# Shaping a minibinder against a ferric uptake regulator

Our target was a ferric uptake regulator family protein from Alteromonadaceae.

Target sequence: MNTMDARDFIQIAKNICEKTGSRLTETRQHMLEVLFTVETPKSAYELTDDYNRLVNSPIMAMSVYRILNFLASIRLVHHLHSINKYIICKHPIGRSEDQVPLFLICTSCQQIEEVAIAADLIYALSDHAESRGFISAGSQIELNSLCKKCQSNIHQHSPGDFNGQNPTNK

Starting binder sequence: MSLKEKILKEILKYIPNLDKDGIQGVKDLYLYIDEGASPEDVERFFLEIVKDEFGDFKGSPEELAKFIKEEYKKEKEKNQ

All structures and outcomes were computed, not measured, with each effect judged by comparing predicted interfaces.

## 1. Asp21Glu

Let's begin in the binder's second helix, where Asp21Glu was predicted to strengthen binding. Aspartate had formed a salt bridge with the target's Arg28. Glutamate kept that bridge and also lay against the target's Phe70, so its extra methylene probably offered useful reach at the same charge. The swap was carried forward.

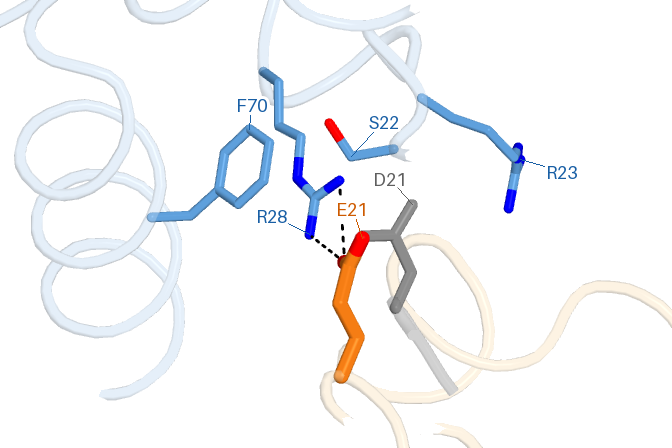
Asp21Glu, with the old side chain in gray, the new one in orange, and target residues including Arg23, Arg28 and Phe70 in blue. Only one of the repeated predictions is pictured each time, with dashes for its possible hydrogen bonds; the text goes by what most predictions agree on, which may be fewer bonds.

## 2. Glu48Lys

Glu48Lys, in the third helix, was predicted to bind far worse than the best design so far. Glutamate had nestled against the target's Ile59, Met60 and Ser63, hydrogen bonding to Ser63 and the Met60 backbone. With lysine, the binder could not be placed reliably, so we can only suspect that a positive charge suited this spot poorly.

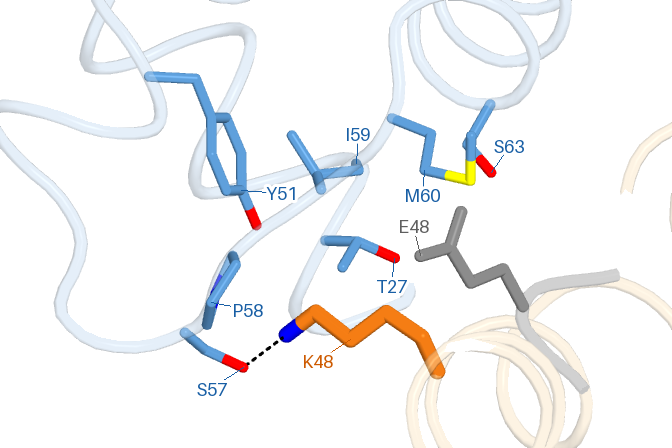
Glu48Lys beside the target's Ile59, Met60 and Ser63.

## 3. Glu48Phe

Glu48Phe was predicted to be tolerated, leaving binding about level. Glutamate's hydrogen bonds disappeared, but the ring rested against the target's Thr27, Ser63, Arg66 and Ile67. Elsewhere, binder Asp52 gained contact with target Thr25, while binder Asp28 stopped packing against target Arg66. Aromatic packing may have repaid the lost bonds, but with no net gain, glutamate stayed.

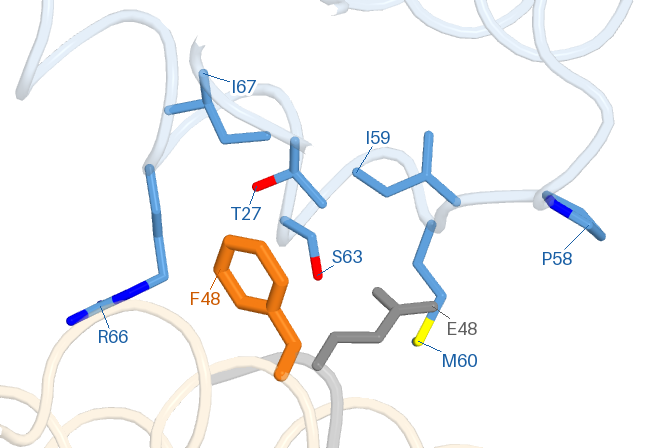
Glu48Phe among the target's Thr27, Ser63, Arg66 and Ile67.

## 4. Asp28Pro

Back in the second helix, the calculation favored Asp28Pro. Proline gave up a salt bridge to the target's Arg66 but still leaned against that residue. Arg66 also gained a hydrogen bond to the backbone of binder Glu48 and contact with binder Asp52, while binder Phe45 traded it for the target's Ser63. Proline is usually awkward in a helix, so the benefit may have come from this rearrangement. The swap joined Asp21Glu in the best design so far.

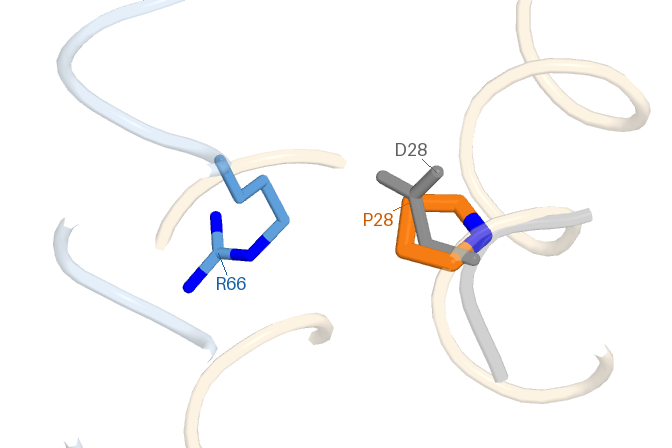
Asp28Pro next to the target's Arg66.

## 5. Lys51Arg

Lys51Arg, in the third helix, was predicted to weaken binding. The lysine's backbone had hydrogen bonded to the target's Arg23, whereas arginine lay against the target's Thr27. Next door, binder Asp52 gained packing but exchanged its side-chain bond to target Thr25 for a backbone one. Binder Asp41 lost touch with target Met60, and binder Glu48 with target Arg66. Even at the same charge, the losses apparently outweighed the gains.

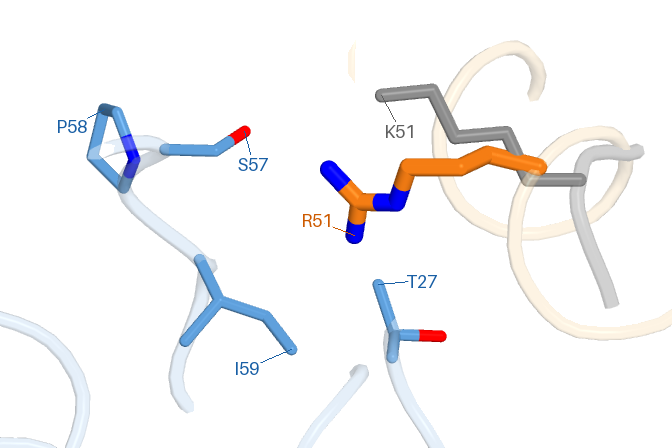
Lys51Arg with the target's Thr27, Ser57, Pro58 and Ile59.

## 6. Glu53Gln

Further along that helix, Glu53Gln was predicted to be severely damaging. Glutamate had made salt bridges to the target's Arg28 and Arg66, and the variant gave no trustworthy complex. Glutamine has nearly the same shape but is neutral, which suggests that the negative charge mattered.

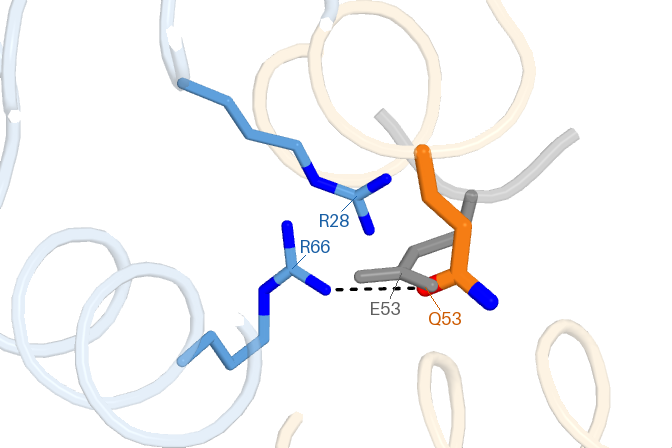
Glu53Gln with the target's Arg28 and Arg66.

## 7. Glu48Gln

Glu48Gln was strongly disfavored by the calculation. Glutamate's side chain had bonded to the target's Ser63 and Met60 backbone; with glutamine, the binder's position became uncertain. An amide can accept hydrogen bonds too, but perhaps not strongly enough to replace a carboxylate here.

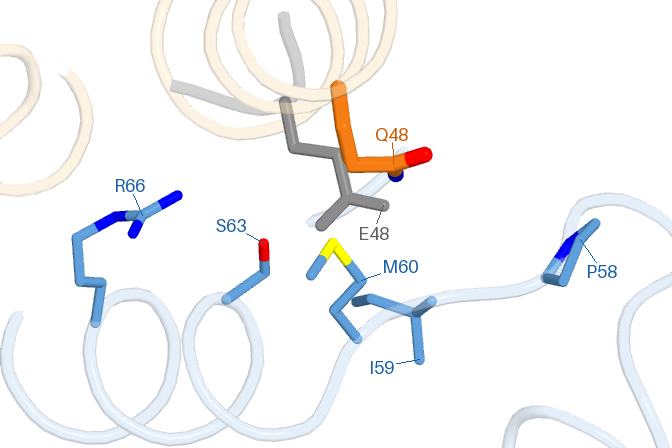
Glu48Gln near the target's Met60, Ser63 and Arg66.

## 8. Pro28Tyr

Pro28Tyr outperformed the best design so far in silico by a wide margin. Like proline, tyrosine lay against the target's Arg66, but it added a hydrogen bond to the target's Asn69. The binder's Phe45 and Glu53 also gained packing against that arginine. Why might tyrosine suit this place? Its ring offers arginine a broad surface, its hydroxyl can reach a polar partner, and it restores the backbone NH that proline lacks. Tyr28 was carried forward alongside Glu21.

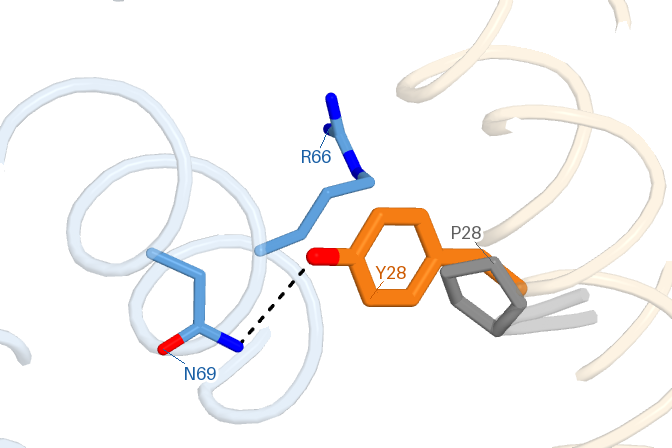
Pro28Tyr beside the target's Arg66 and Asn69.

## 9. Asp19Glu

In a binder loop, Asp19Glu left predicted binding essentially unchanged. Aspartate had formed a salt bridge with the target's Arg23, while glutamate found no lasting partner. The target's Arg28 lost its bridge to binder Glu21 but gained a bond to the backbone of binder Asp52, and binder Phe45 came away from target Arg66. These contacts did not readily explain the level result. Aspartate stayed.

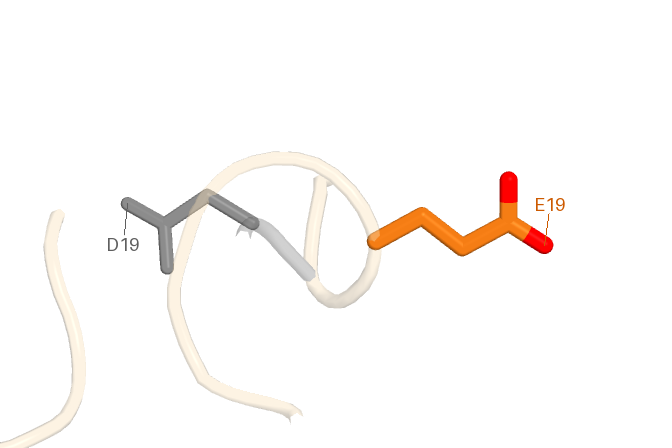
Asp19Glu, with the old binder laid onto the new pose and no target residue near enough to draw.

## 10. Glu53Trp

The Glu53Trp variant was predicted to bind much worse. Tryptophan preserved this position's backbone bond to the target's Arg23 and still touched the target's Arg66, but the salt bridges to Arg28 and Arg66 were gone. Binder Tyr28 also lost its bond to target Asn69, among other losses. Binder Asp52 picked up a bridge to target Arg28, seemingly too little to compensate. As with glutamine, the missing charge was a likely cause.

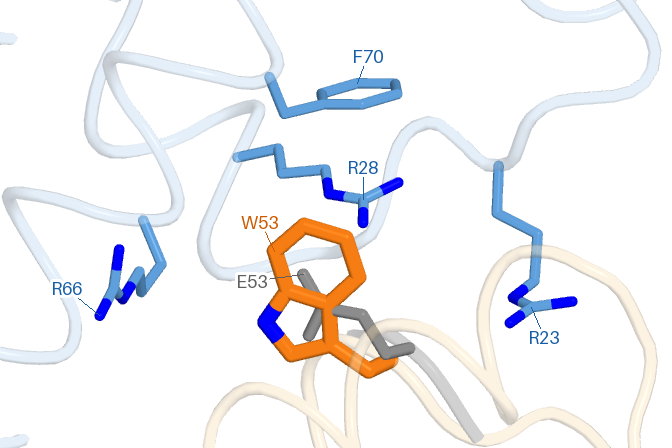
Glu53Trp among the target's Arg23, Arg28, Arg66 and Phe70.

## 11. Glu48Asn

Glu48Asn underperformed badly in silico. Asparagine still touched the target's Ser63, but it made none of glutamate's hydrogen bonds and no longer met the target's Ile59 or Met60. It was probably too short to recover those interactions and too small to pack as phenylalanine had.

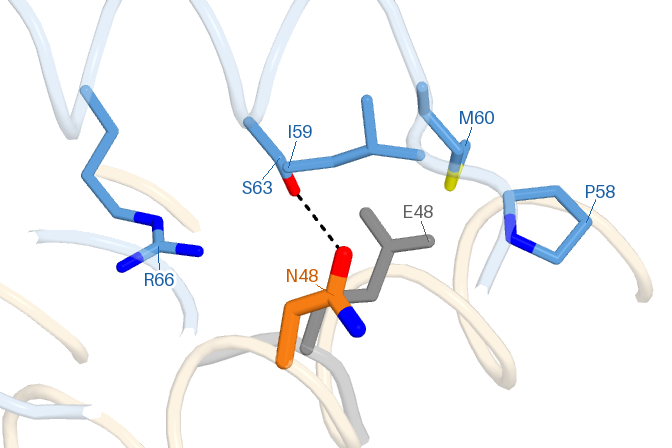
Glu48Asn with the target's Ile59, Met60 and Ser63.

## 12. Glu48Arg

Glu48Arg was predicted to weaken binding sharply. Where glutamate had held the target's Met60 and Ser63, arginine left us no dependable arrangement to inspect. As with lysine, a positively charged hydrogen bond donor was plausibly a poor match for a backbone NH, especially with the target's Arg66 nearby.

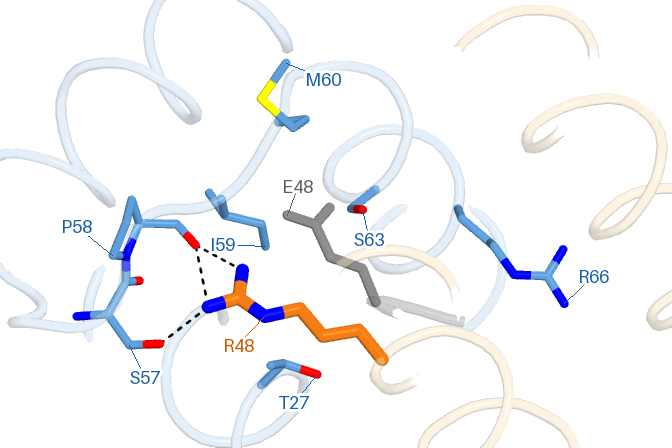
Glu48Arg near the target's Thr27, Met60, Ser63 and Arg66.

## 13. Gly55Asn

In the loop after the third helix, Gly55Asn was predicted to be neutral. Glycine had only grazed the target's Arg23, while asparagine lay against it and formed a hydrogen bond. Notice that added contact brought no clear gain, perhaps because ordering a loop and displacing water have costs of their own. Glycine was retained.

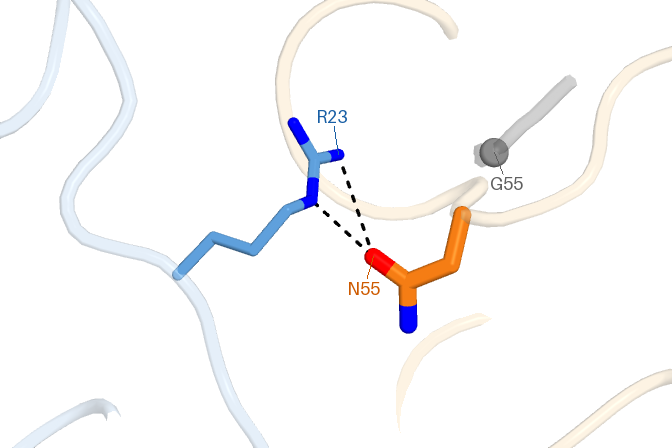
Gly55Asn beside the target's Arg23.

## 14. Asp52Leu

The calculation heavily disfavored Asp52Leu, in the third helix. Consider what aspartate had been doing on the target: hydrogen bonding to Thr25 and Thr27, touching Arg28, forming a salt bridge with Arg66, and bonding through its backbone to Arg23. Leucine has a similar branched shape but no polar group, which may be why no convincing complex emerged.

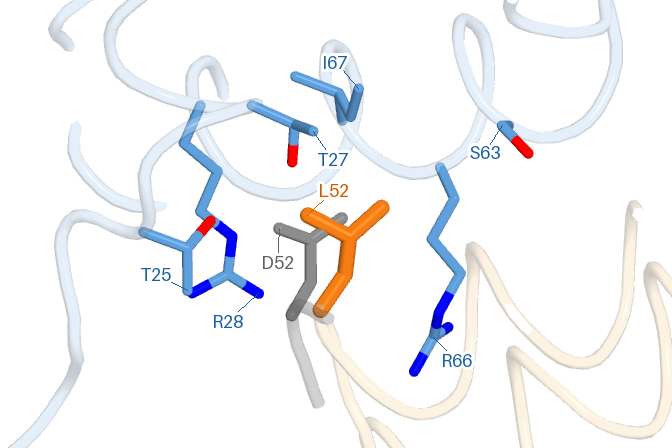
Asp52Leu among the target's Thr25, Thr27, Arg28 and Arg66.

## 15. Asp52Lys

With Asp52Lys, binding was predicted to be far weaker. The binder sat differently on the target, and in place of aspartate's polar network, lysine merely brushed the target's Met60. A positive charge was presumably unwelcome among the arginines that had surrounded the aspartate.

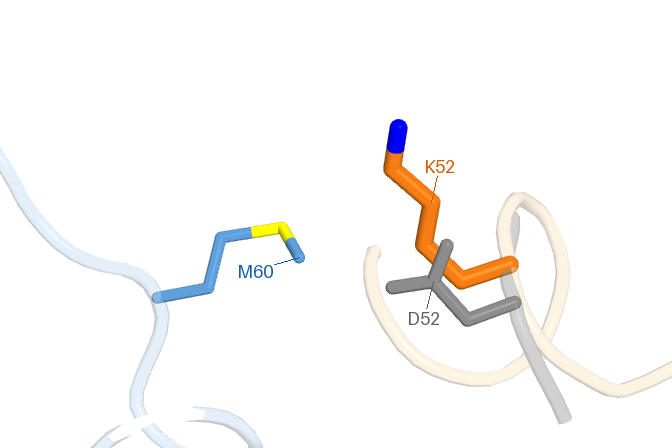
Asp52Lys and the target's Met60, with the old binder laid onto the new pose.

## 16. Glu48Ala

Glu48Ala was predicted to be highly damaging. Alanine lost glutamate's hydrogen bonds and made only glancing contact with the target's Ser63 and Arg66. Binder Phe45 also parted from target Ser63, and binder Asp52 from target Arg28. A methyl group apparently offered too little to replace either polar bonding or broad packing.

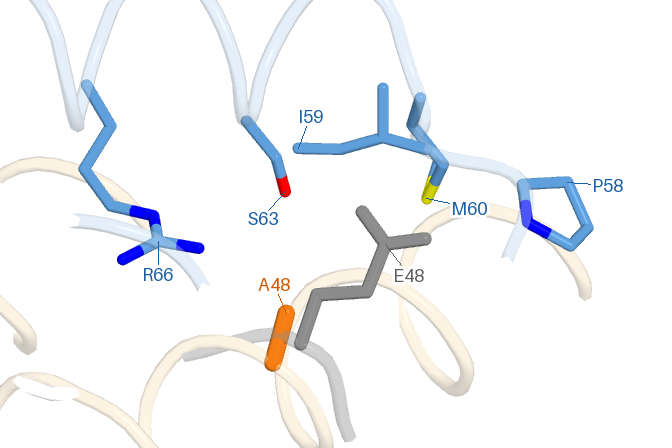
Glu48Ala with the target's Met60, Ser63 and Arg66.

## 17. Arg44Gln

One turn earlier in the third helix, Arg44Gln made no appreciable difference to predicted binding. Both side chains rested against the target's Met60, suggesting that their carbon stems mattered more than charge. The best design so far kept its arginine.

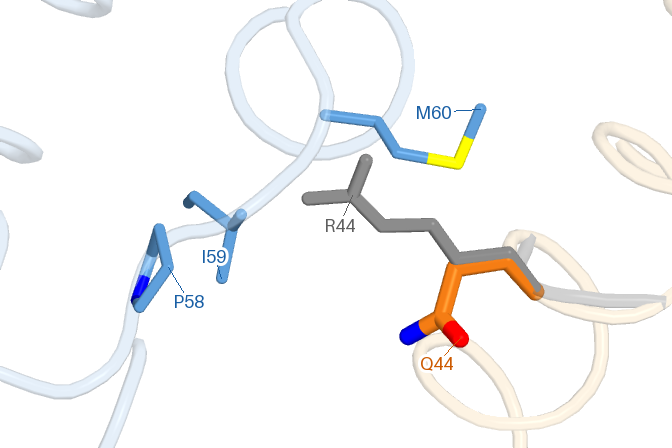
Arg44Gln beside the target's Pro58, Ile59 and Met60.

## 18. Glu48Leu

Glu48Leu greatly underperformed the best design so far in silico. Of glutamate's contacts, leucine kept only the one with the target's Ile59. The binder's Lys51 and Asp52 gained backbone hydrogen bonds, but its Asp41, Phe45 and Asp52 each lost some packing. Being hydrophobic was seemingly not enough, since leucine missed the surface that phenylalanine had covered.

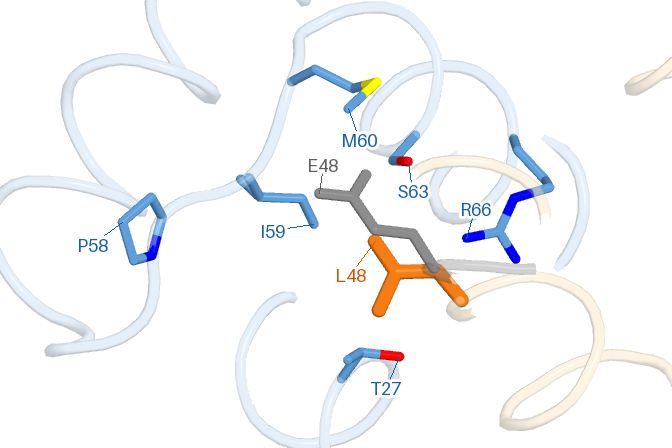
Glu48Leu near the target's Ile59, Met60, Ser63 and Arg66.

## What this target wants from a binder

The best design overall carried Asp21Glu/Asp28Tyr, with the tyrosine reached by way of proline. It was predicted to bind far better than the start, through a confidently modelled interface.

Final binder sequence: MSLKEKILKEILKYIPNLDKEGIQGVKYLYLYIDEGASPEDVERFFLEIVKDEFGDFKGSPEELAKFIKEEYKKEKEKNQ

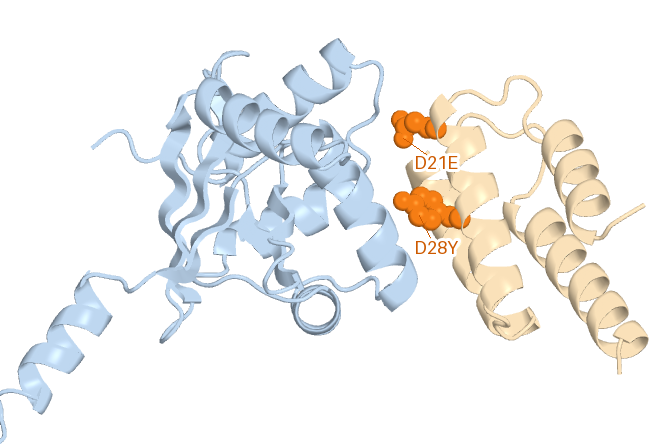
The whole final complex, with the target in pale blue, the binder in pale orange, and the side chains that differ from the start as orange spheres.

So what can we take away? The predictions favored acidic binder side chains facing the target's Arg23, Arg28 and Arg66. The binder's Asp52 and Glu53 appeared central, with Asp52 also engaging the target's Thr25 and Thr27. At binder position 21, glutamate was preferred to the shorter aspartate. Yet not every salt bridge was worth keeping: at binder position 28, the favorite was a tyrosine that lay against target Arg66 and bonded to target Asn69.

At binder position 48, the calculation favored glutamate, anchored to the target's Ser63 and Met60 backbone. Of the replacements tried, only phenylalanine matched it, through different contacts. Nearby, the binder's Tyr32 and Phe45 covered the target's Met60 and Met62 in the model, though neither was varied. Binder positions 19, 44 and 55 each accepted the one swap tried, without gain.

Finally, the predictions argued against arginine at binder position 51, and much more strongly against removing the negative charge at 52 or 53, or placing a basic, amide or aliphatic side chain at 48.